# Reading a nanobody interface on a DUF5069 domain

A surface that mixes oily side chains with charged ones poses a chemical problem: a binder must cover the hydrophobic parts without leaving buried polar groups unpartnered. Here the surface belongs to a DUF5069 domain-containing protein from a Verrucomicrobiales bacterium, and the binder is a nanobody. Every structure and binding outcome below is computed, and none is measured.

Target sequence: MTLLMASIGYFWVETAHSGLIVDNVSIMFFVSQSLLTFAQYCGEYRPVSDVTYPRSPREQMAGWCWLPRFVDKIRLNAAGKLHPDYQPNFCHKGFDLAWLEAAGLEGDAFVRMVEATVTDGEVCDWVSRNARASDADKEAFREKMEFYGRDESNAELRALLQKRKENAGLGDRDDIQCFVDYIEADEGRS

Starting nanobody: QVQLQESGGGLVQAGGSLRLSCAASGSILRLYSTGWYRQAPGKQRELVAVIFGSSKYYADSVKGRFTISRDNAKNTVYLQMDSLRPEDTAVYYCNADLFPGRDYDYWGQGTQVTVSS

This is the structural model for those sequences.
């Protein structure tokens, strides 16, 4: 039992969403070359416990979804604790960028403010004073976020979602219907 | 698997212009957060510009001089670099990231831009 747990560990030293795991024709060969591969399926666990996750994209502050998550990423990054797999979409990219644009905020100023504060209340106060967005704009952003990958008519984005699910071992999860659903499952909240 | 190929680098005098191209195969760039990084000798790689959907970001050092754009029909992202300065000299890398969560990114091999005084 102890040896099995240690053996499983070295198979997953790399993150589940890293190129080392998600690129996997190489996983097929790696798996076929290790007698411990089937033990990995039996006792499989990703190194989820070694990652400090940001809050869910669905959590809200100041009427904004995504905002708590973005704050967590900024603070984790400043502490040197943001897992490298979050770096590709950090700050000026992805939905961090989309959120900044929806809020009418400049990214570097927002990051500096978050780094200079310690509480959610301070962030909410600053965002409420500085954002240029109505309640309707906040709801539109939430709808955009929740709908991303859900549109059946966008076959290319649906195929990318299915590929992400399969690469993460979630290919059979029919409850994952958009990228936010995928994030919740990948980060262990669903 | 996404593959990215940069082109358009070269030697140019200060005040001149270049247009960099990043052509992609294996996936559709409009579904990605796509951008440009640069790395000068002895310096860390820095983000220059990003396009995601209709949203754009520019580093302060290039605002007003550089323009990022995407041609969906050619599956190509461009960086138009105007009013070039010697401090813009670097290897420029195309990068594409799929939205969101824990993610992996794709990089081109880079294209050299050299701006002479």
């Amino acid at each position: 039992m102890t040896l099995l747990m240690a053996s499983i560990g070295y198979f997953w030293v790399e993150t589940a969403h890293s190129g080392l795991i998600v690129d996997n024709v190489s996983i097929m060969f790696f798996v076929s070359q290790s007698l411990l591969t089937f033990a990995q399926y039996c006792g499989e666990y990703r190194p989820v416990s070694d990652v400090t996750y940001p809050r869910s994209p669905r959590e809200q502050m100041a009427g904004w979804c995504w905002l708590p998550r973005f704050v967590d990423k900024i603070r984790l990054n400043a502490a040197g604790k943001l897992h490298p797999d979050y770096q590709p979409n950090f700050c000026h990219k992805g939905f961090d960028l989309a959120w900044l644009e929806a809020a009418g905020l400049e990214g570097d100023a927002f990051v500096r403010m978050v780094e200079a504060t310690v509480t959610d209340g301070e962030v909410c106060d600053w965002v409420s004073r500085n954002a240029r967005a109505s309640d309707a704009d906040k709801e539109a952003f939430r709808e955009k976020m929740e709908f991303y990958g859900r549109d059946e008519s966008n076959a290319e984005l649906r195929a990318l979602l299915q590929k992400r699910k399969e690469n993460a071992g979630l290919g059979d999860r029919d409850d994952i219907q958009c990228f936010v659903d995928y994030i919740e499952a990948d980060e262990g909240r669903s | 698997q996404v593959q990215l190929q940069e082109s358009g680098g070269g030697l140019v005098q200060a005040g001149g212009s270049l247009r960099l191209s990043c052509a992609a195969s294996g996936s559709i760039l409009r579904l990605y957060s796509t951008g440009w990084y640069r790395q000068a000798p002895g310096k860390q790689r820095e983000l220059v510009a990003v396009i995601f959907g209709s949203s754009k970001y520019y580093a302060d050092s290039v605002k007003g001089r550089f323009t990022i754009s995407r041609d969906n029909a050619k599956n190509t992202v461009y960086l138009q670099m105007d009013s070039l300065r010697p401090e813009d000299t670097a290897v420029y890398y195309c990068n594409a990231d799929l939205f969101p969560g824990r993610d992996y990114d794709y990089w081109g091999q880079g294209t050299q831009v050299t701006v002479s005084s």

Numbering runs sequentially along each chain, without an antibody scheme. Swaps are always in the binder, and each design is made from and compared with the reference, the best design so far.

## The CDR loops across the site

The first design combines I28->V, S54->W and D97->I, and is predicted to be severely damaging. No reliable pose emerges. In the reference, CDR1's I28 touches target E156, CDR2's S54 grazes target E101, and CDR3's D97 forms a salt bridge with target K93. Isoleucine cannot pair with that charge, a plausible cost, though any of the swaps could be responsible.

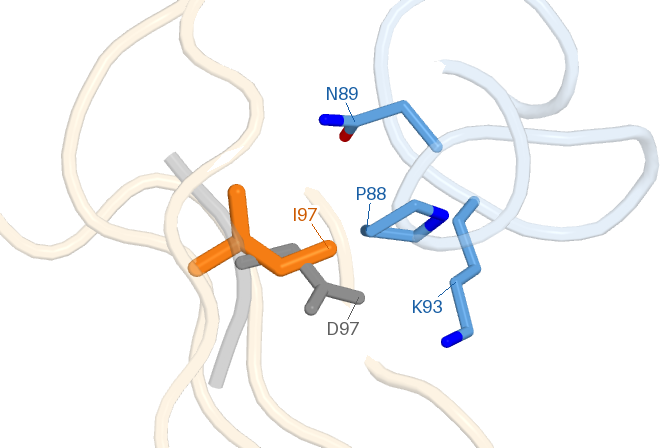
D97->I is overlaid on the earlier pose near target P88, N89 and K93, with the old side chain gray, the new one orange and target residues blue. The close-ups each come from a single predicted structure, whose polar contacts are dashed; the description keeps to bonds found in a majority of the models.

Pairing L31->R in CDR1 with P100->T in CDR3 is expected to hurt badly. R31 keeps its contacts with target Y148 and L157 but leaves E156 and L160. T100 still meets target F179 and I183 and adds a hydrogen bond to R164. The pose shifts, drawing binder D97 and D105 off target P88, but these changes do not clearly explain so large a drop.

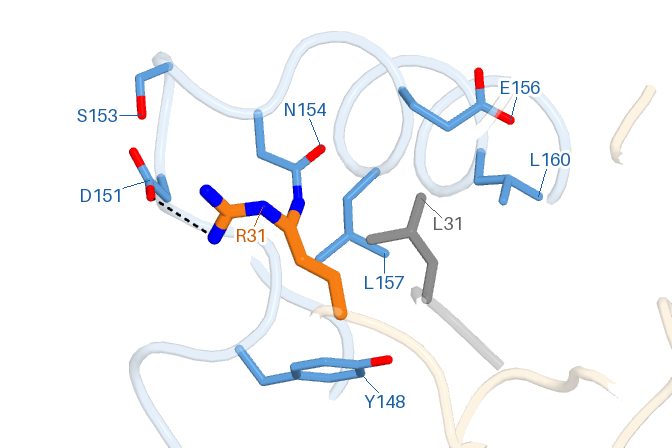
L31->R is shown with target Y148, E156, L157 and L160.

R30->G with G101->A is predicted to be tolerated, leaving the reference in place. CDR1 gives up its salt bridge to target E156, while the new methyl group in CDR3 rests on target Y86 and the pose moves. Either the bridge matters little or the effects cancel.

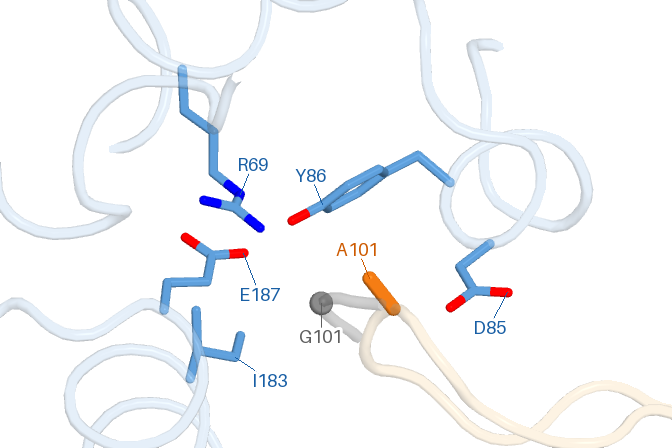
G101->A is shown with target D85, Y86 and I183.

## CDR2 and its neighbours

V50->E, at the start of CDR2, is expected to hurt. Like valine, glutamate lies against target K93 and L97, and it even adds a salt bridge to K93. That lysine already pairs with binder D97, so another acid may not repay the cost of shedding water beside a leucine.

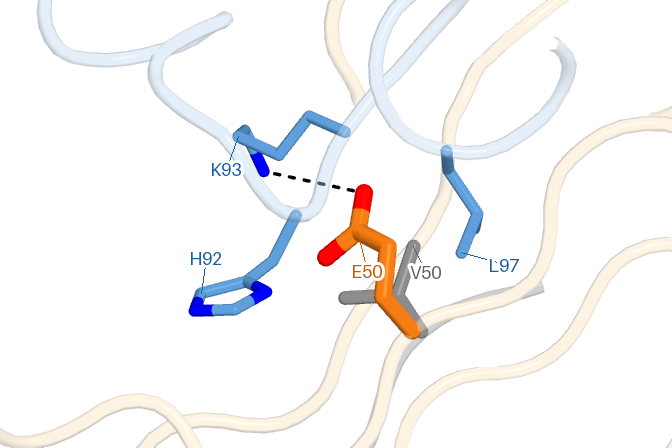
V50->E is shown with target H92, K93 and L97.

Together, Y57->T, P100->G and R102->Q are predicted to be very damaging, and the complex cannot be modelled confidently. The swaps remove an aromatic ring from target H92 and L97, a rigid proline from F179 and I183, and a positive charge from D186. Their separate costs are unknown.

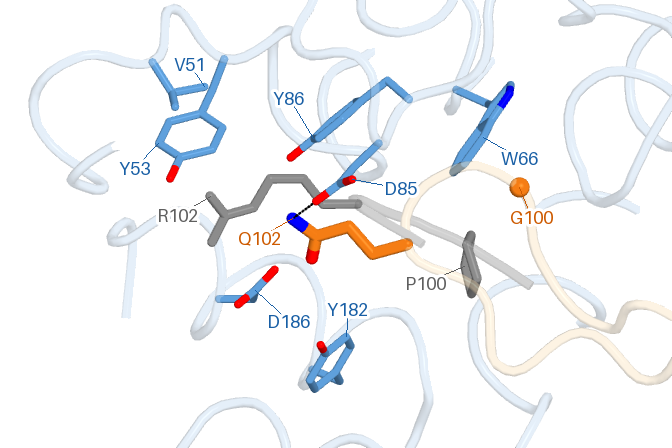
R102->Q and P100->G are shown with target W66, D85, Y86 and D186.

The combination of G53->L in CDR2 and D105->E in CDR3 is predicted to be advantageous. Glycine makes no lasting contact, whereas leucine reaches the ring of target Y148. E105 stays against target P88, and binder S33 gains contact with K93. Added hydrophobic burial is a reasonable explanation, although neither swap is isolated. Both enter the new reference.

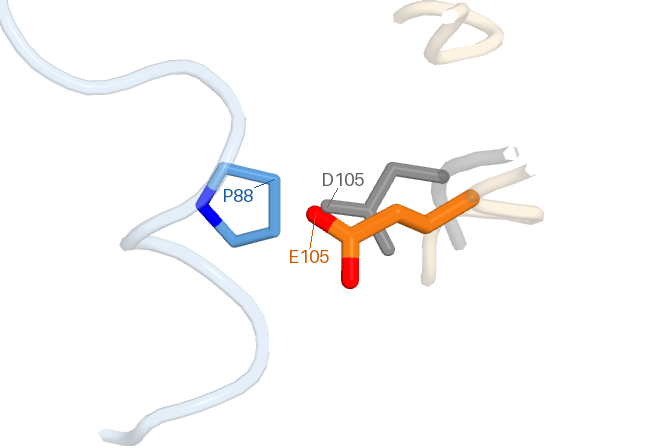
D105->E is shown with target P88.

A design with I28->H, F52->T and Y57->S is expected to hurt greatly, and yields no dependable pose. Besides altering the contact with target E156, it strips two rings from CDR2: F52 covers target G94, F95, A98 and Y148, while Y57 covers H92 and L97. Small hydroxyl side chains probably cannot fill that space.

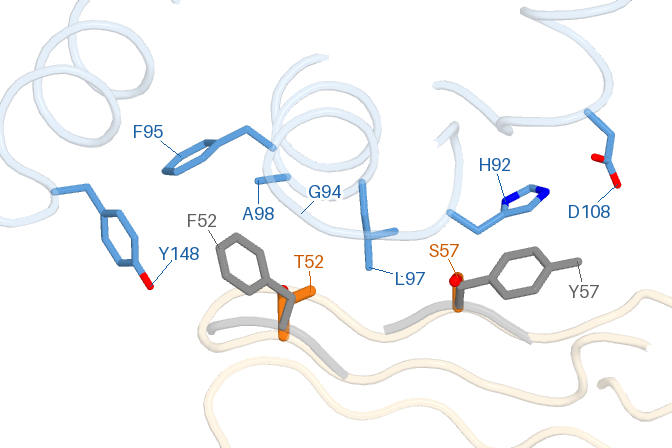
F52->T and Y57->S are overlaid on the earlier pose near target H92, G94, F95, L97 and Y148.

Heavy damage is predicted for I28->T, F52->I and P100->Y, again without a trustworthy pose. Isoleucine keeps position 52 hydrophobic but loses the flat ring, and tyrosine may crowd the space proline occupies against target F179 and I183.

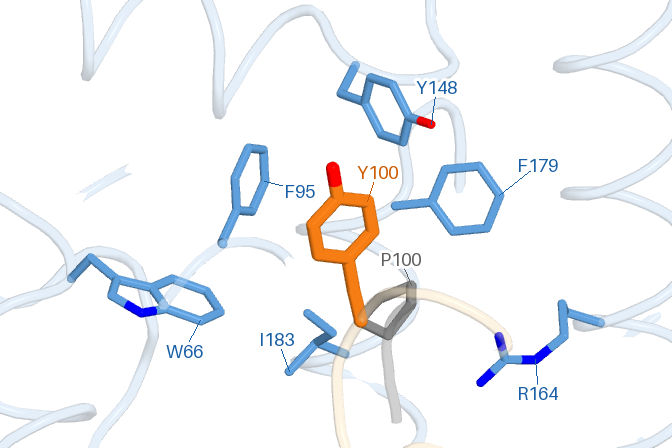
P100->Y is shown with target F95, R164, F179 and I183.

F52->L with K56->E is expected to hurt severely, with no convincing placement of the binder. K56 only brushes target L97 and E101, which directs suspicion toward the lost ring, though a new acid near E101 could also contribute.

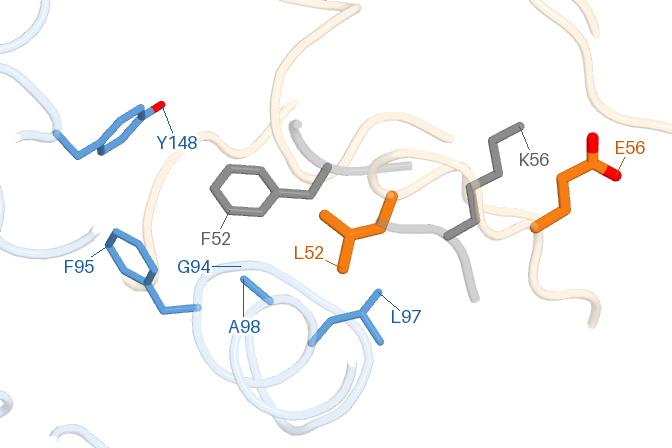
F52->L and K56->E are shown with target G94, F95, L97, A98 and Y148.

The set L31->T, L53->H and Y57->D is predicted to be strongly damaging, and its pose is unresolved. More polar groups replace side chains that lie on target L157 and L160, on Y148, and on H92 and L97, respectively. The result cannot be assigned to one position.

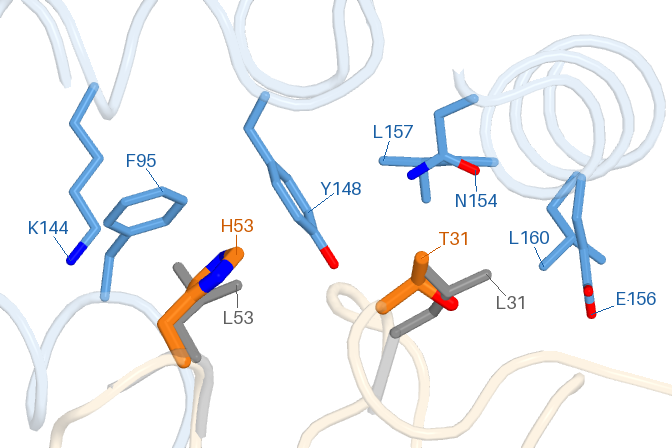
L31->T and L53->H are shown with target Y148, L157 and L160.

On its own, V50->Y is predicted to be damaging. Tyrosine retains target K93 but loses L97, and framework Y37 no longer packs against K93. Taken with the glutamate result, this suggests a space suited to a compact nonpolar side chain.

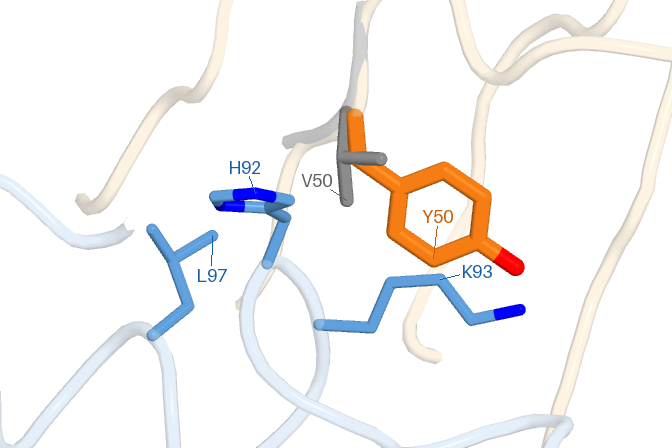
V50->Y is shown with target H92, K93 and L97.

F52->V alone is expected to hurt a great deal, leaving no reliable pose. This isolates position 52: valine presumably cannot span the surface from target G94 and F95 to A98 and Y148. Losing the ring could also account for the earlier designs that replace it.

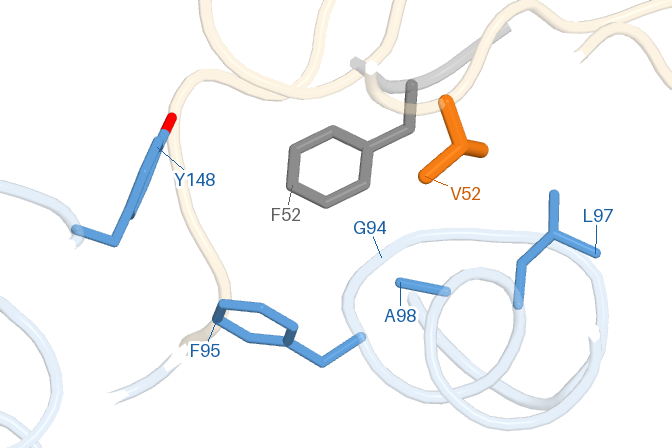
F52->V is shown with target G94, F95, A98 and Y148.

## CDR3 and the flanking loops

Combining S54->Y, S55->G and D103->T is predicted to be highly damaging. Y54 reaches target K144, and T103 trades N89 for hydrogen bonds to the backbone of target D85. However, G55 loses serine's hydrogen bond to target E101, and binder S33 and Y37 stop packing on K93. These losses may outweigh the additions.

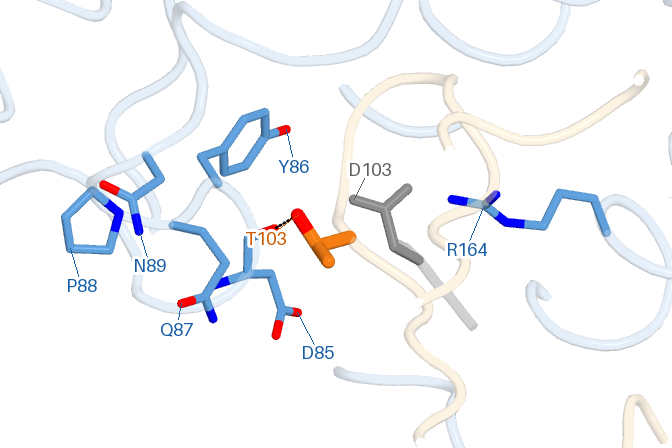
D103->T is shown with target D85, P88 and N89.

S33->G, L98->M and D103->Y together are expected to hurt. Methionine preserves the contacts with target L160 and R164, but G33 lets go of K93 and the G94 backbone, and Y103 forfeits the hydrogen bond to N89. The pose shifts, perhaps because those polar anchors are gone.

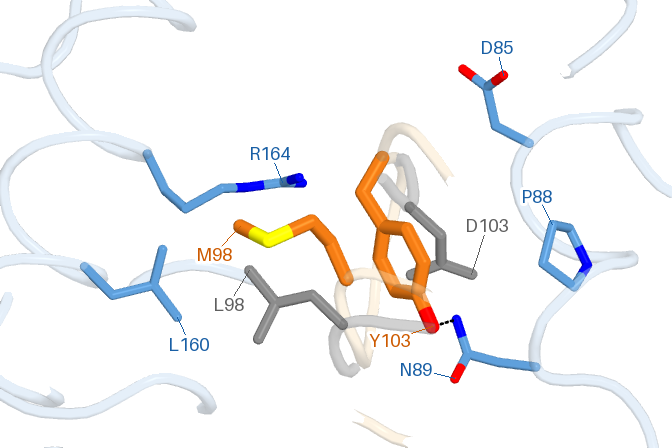
D103->Y and L98->M are shown with target P88, N89, L160 and R164.

L31->D in CDR1 is expected to help. Aspartate keeps the backbone hydrogen bond to target Y148 and the contact with L157, gives up E156 and L160, and gains a hydrogen bond to N154. As the pose adjusts, binder F99 meets target I183, while the links from binder R102 to D186 and binder D103 to N89 lapse. A short hydrogen-bond acceptor appears to suit this edge, and D31 joins the reference.

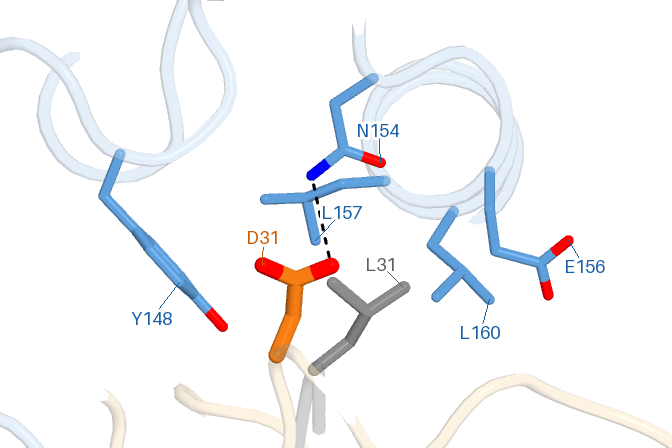
L31->D is shown with target Y148, N154 and L157.

The charge reversal R102->E is predicted to be damaging. The side chain moves from target P88 to R164 without forming a salt bridge. The contacts say little about why, though nearby target D85 and D186 may disfavor another acid.

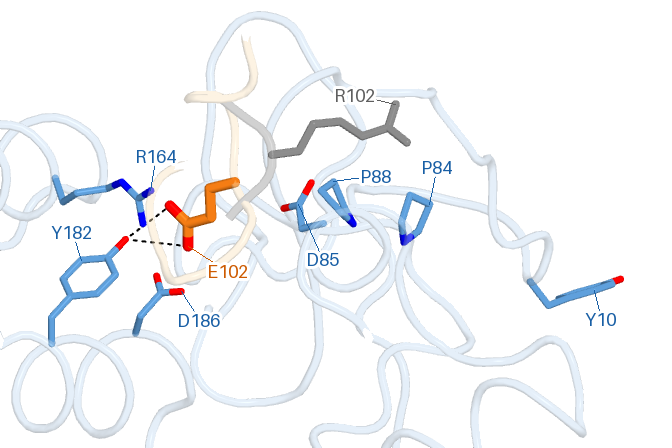
R102->E is shown with target D85, P88, R164 and D186.

Making F99->D, D103->A and Y104->E in CDR3 is predicted to be advantageous. D99 surrenders the ring's packing on target W66, Y148 and I183, but hydrogen-bonds to N89 and the F95 backbone. Binder P100 now covers target F95 and Y148, perhaps compensating for the ring. A103, replacing a disengaged aspartate, pairs backbones with target D85 and touches P88. E104 exchanges contacts with target L160 and N167 for a salt bridge to R164. The credit belongs to the set, and all three pass into the reference.

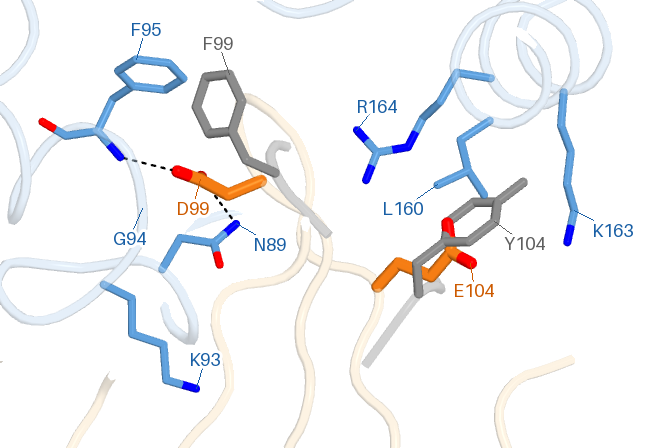
F99->D and Y104->E are shown with target N89, G94, F95 and R164.

R30->S, D97->Q and A103->R are jointly expected to hurt. S30 drops a hydrogen bond to target N154. Q97 turns to target P88, and the salt bridges from both binder 97 and 105 to K93 disappear. R103 adds contacts at target P84 and D85, but these seemingly cannot offset the losses.

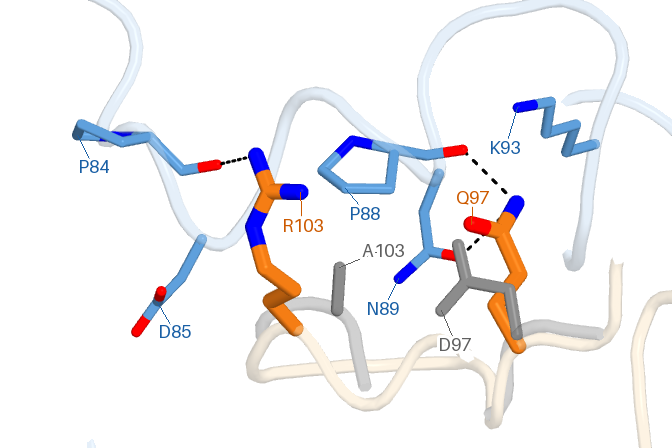
A103->R and D97->Q are shown with target P84, D85, P88 and K93.

## The whole interface

The best design carries L31->D, G53->L, F99->D, D103->A, Y104->E and D105->E. Its interface is confidently modelled, and it is predicted to be a large improvement on the start.

Final nanobody: QVQLQESGGGLVQAGGSLRLSCAASGSILRDYSTGWYRQAPGKQRELVAVIFLSSKYYADSVKGRFTISRDNAKNTVYLQMDSLRPEDTAVYYCNADLDPGRAEEYWGQGTQVTVSS

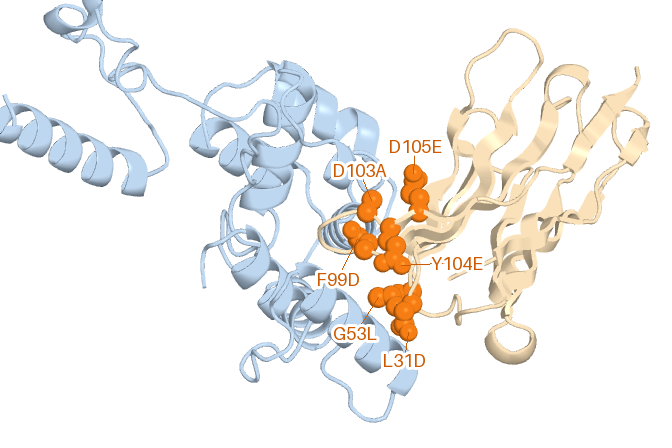
The final complex shows the target in pale blue, the binder in pale orange and the side chains that differ from the start as orange spheres.

The predictions favor a hydrophobic core in CDR2: phenylalanine at binder 52 over target G94, F95, A98 and Y148, with compact valine at 50 beside K93 and L97. Binder L53, Y57 and P100 extend the nonpolar cover, although their evidence comes only from combined swaps.

Around that core, the predictions favor polar groups with specific partners. Binder D31 meets target N154, and binder R102 faces target D85 and D186. With less direct support, small S33, S55 and A103 and acidic D99 supply hydrogen bonds, while acids at 97 and 105 pair with target K93 and one at 104 pairs with target R164.

They argue against replacing the ring at 52 with a smaller side chain, putting bulk or an acid at 50, and reversing the charge at 102. Weakening the network around target K93 also accompanies poorer predictions, even when new contacts appear elsewhere.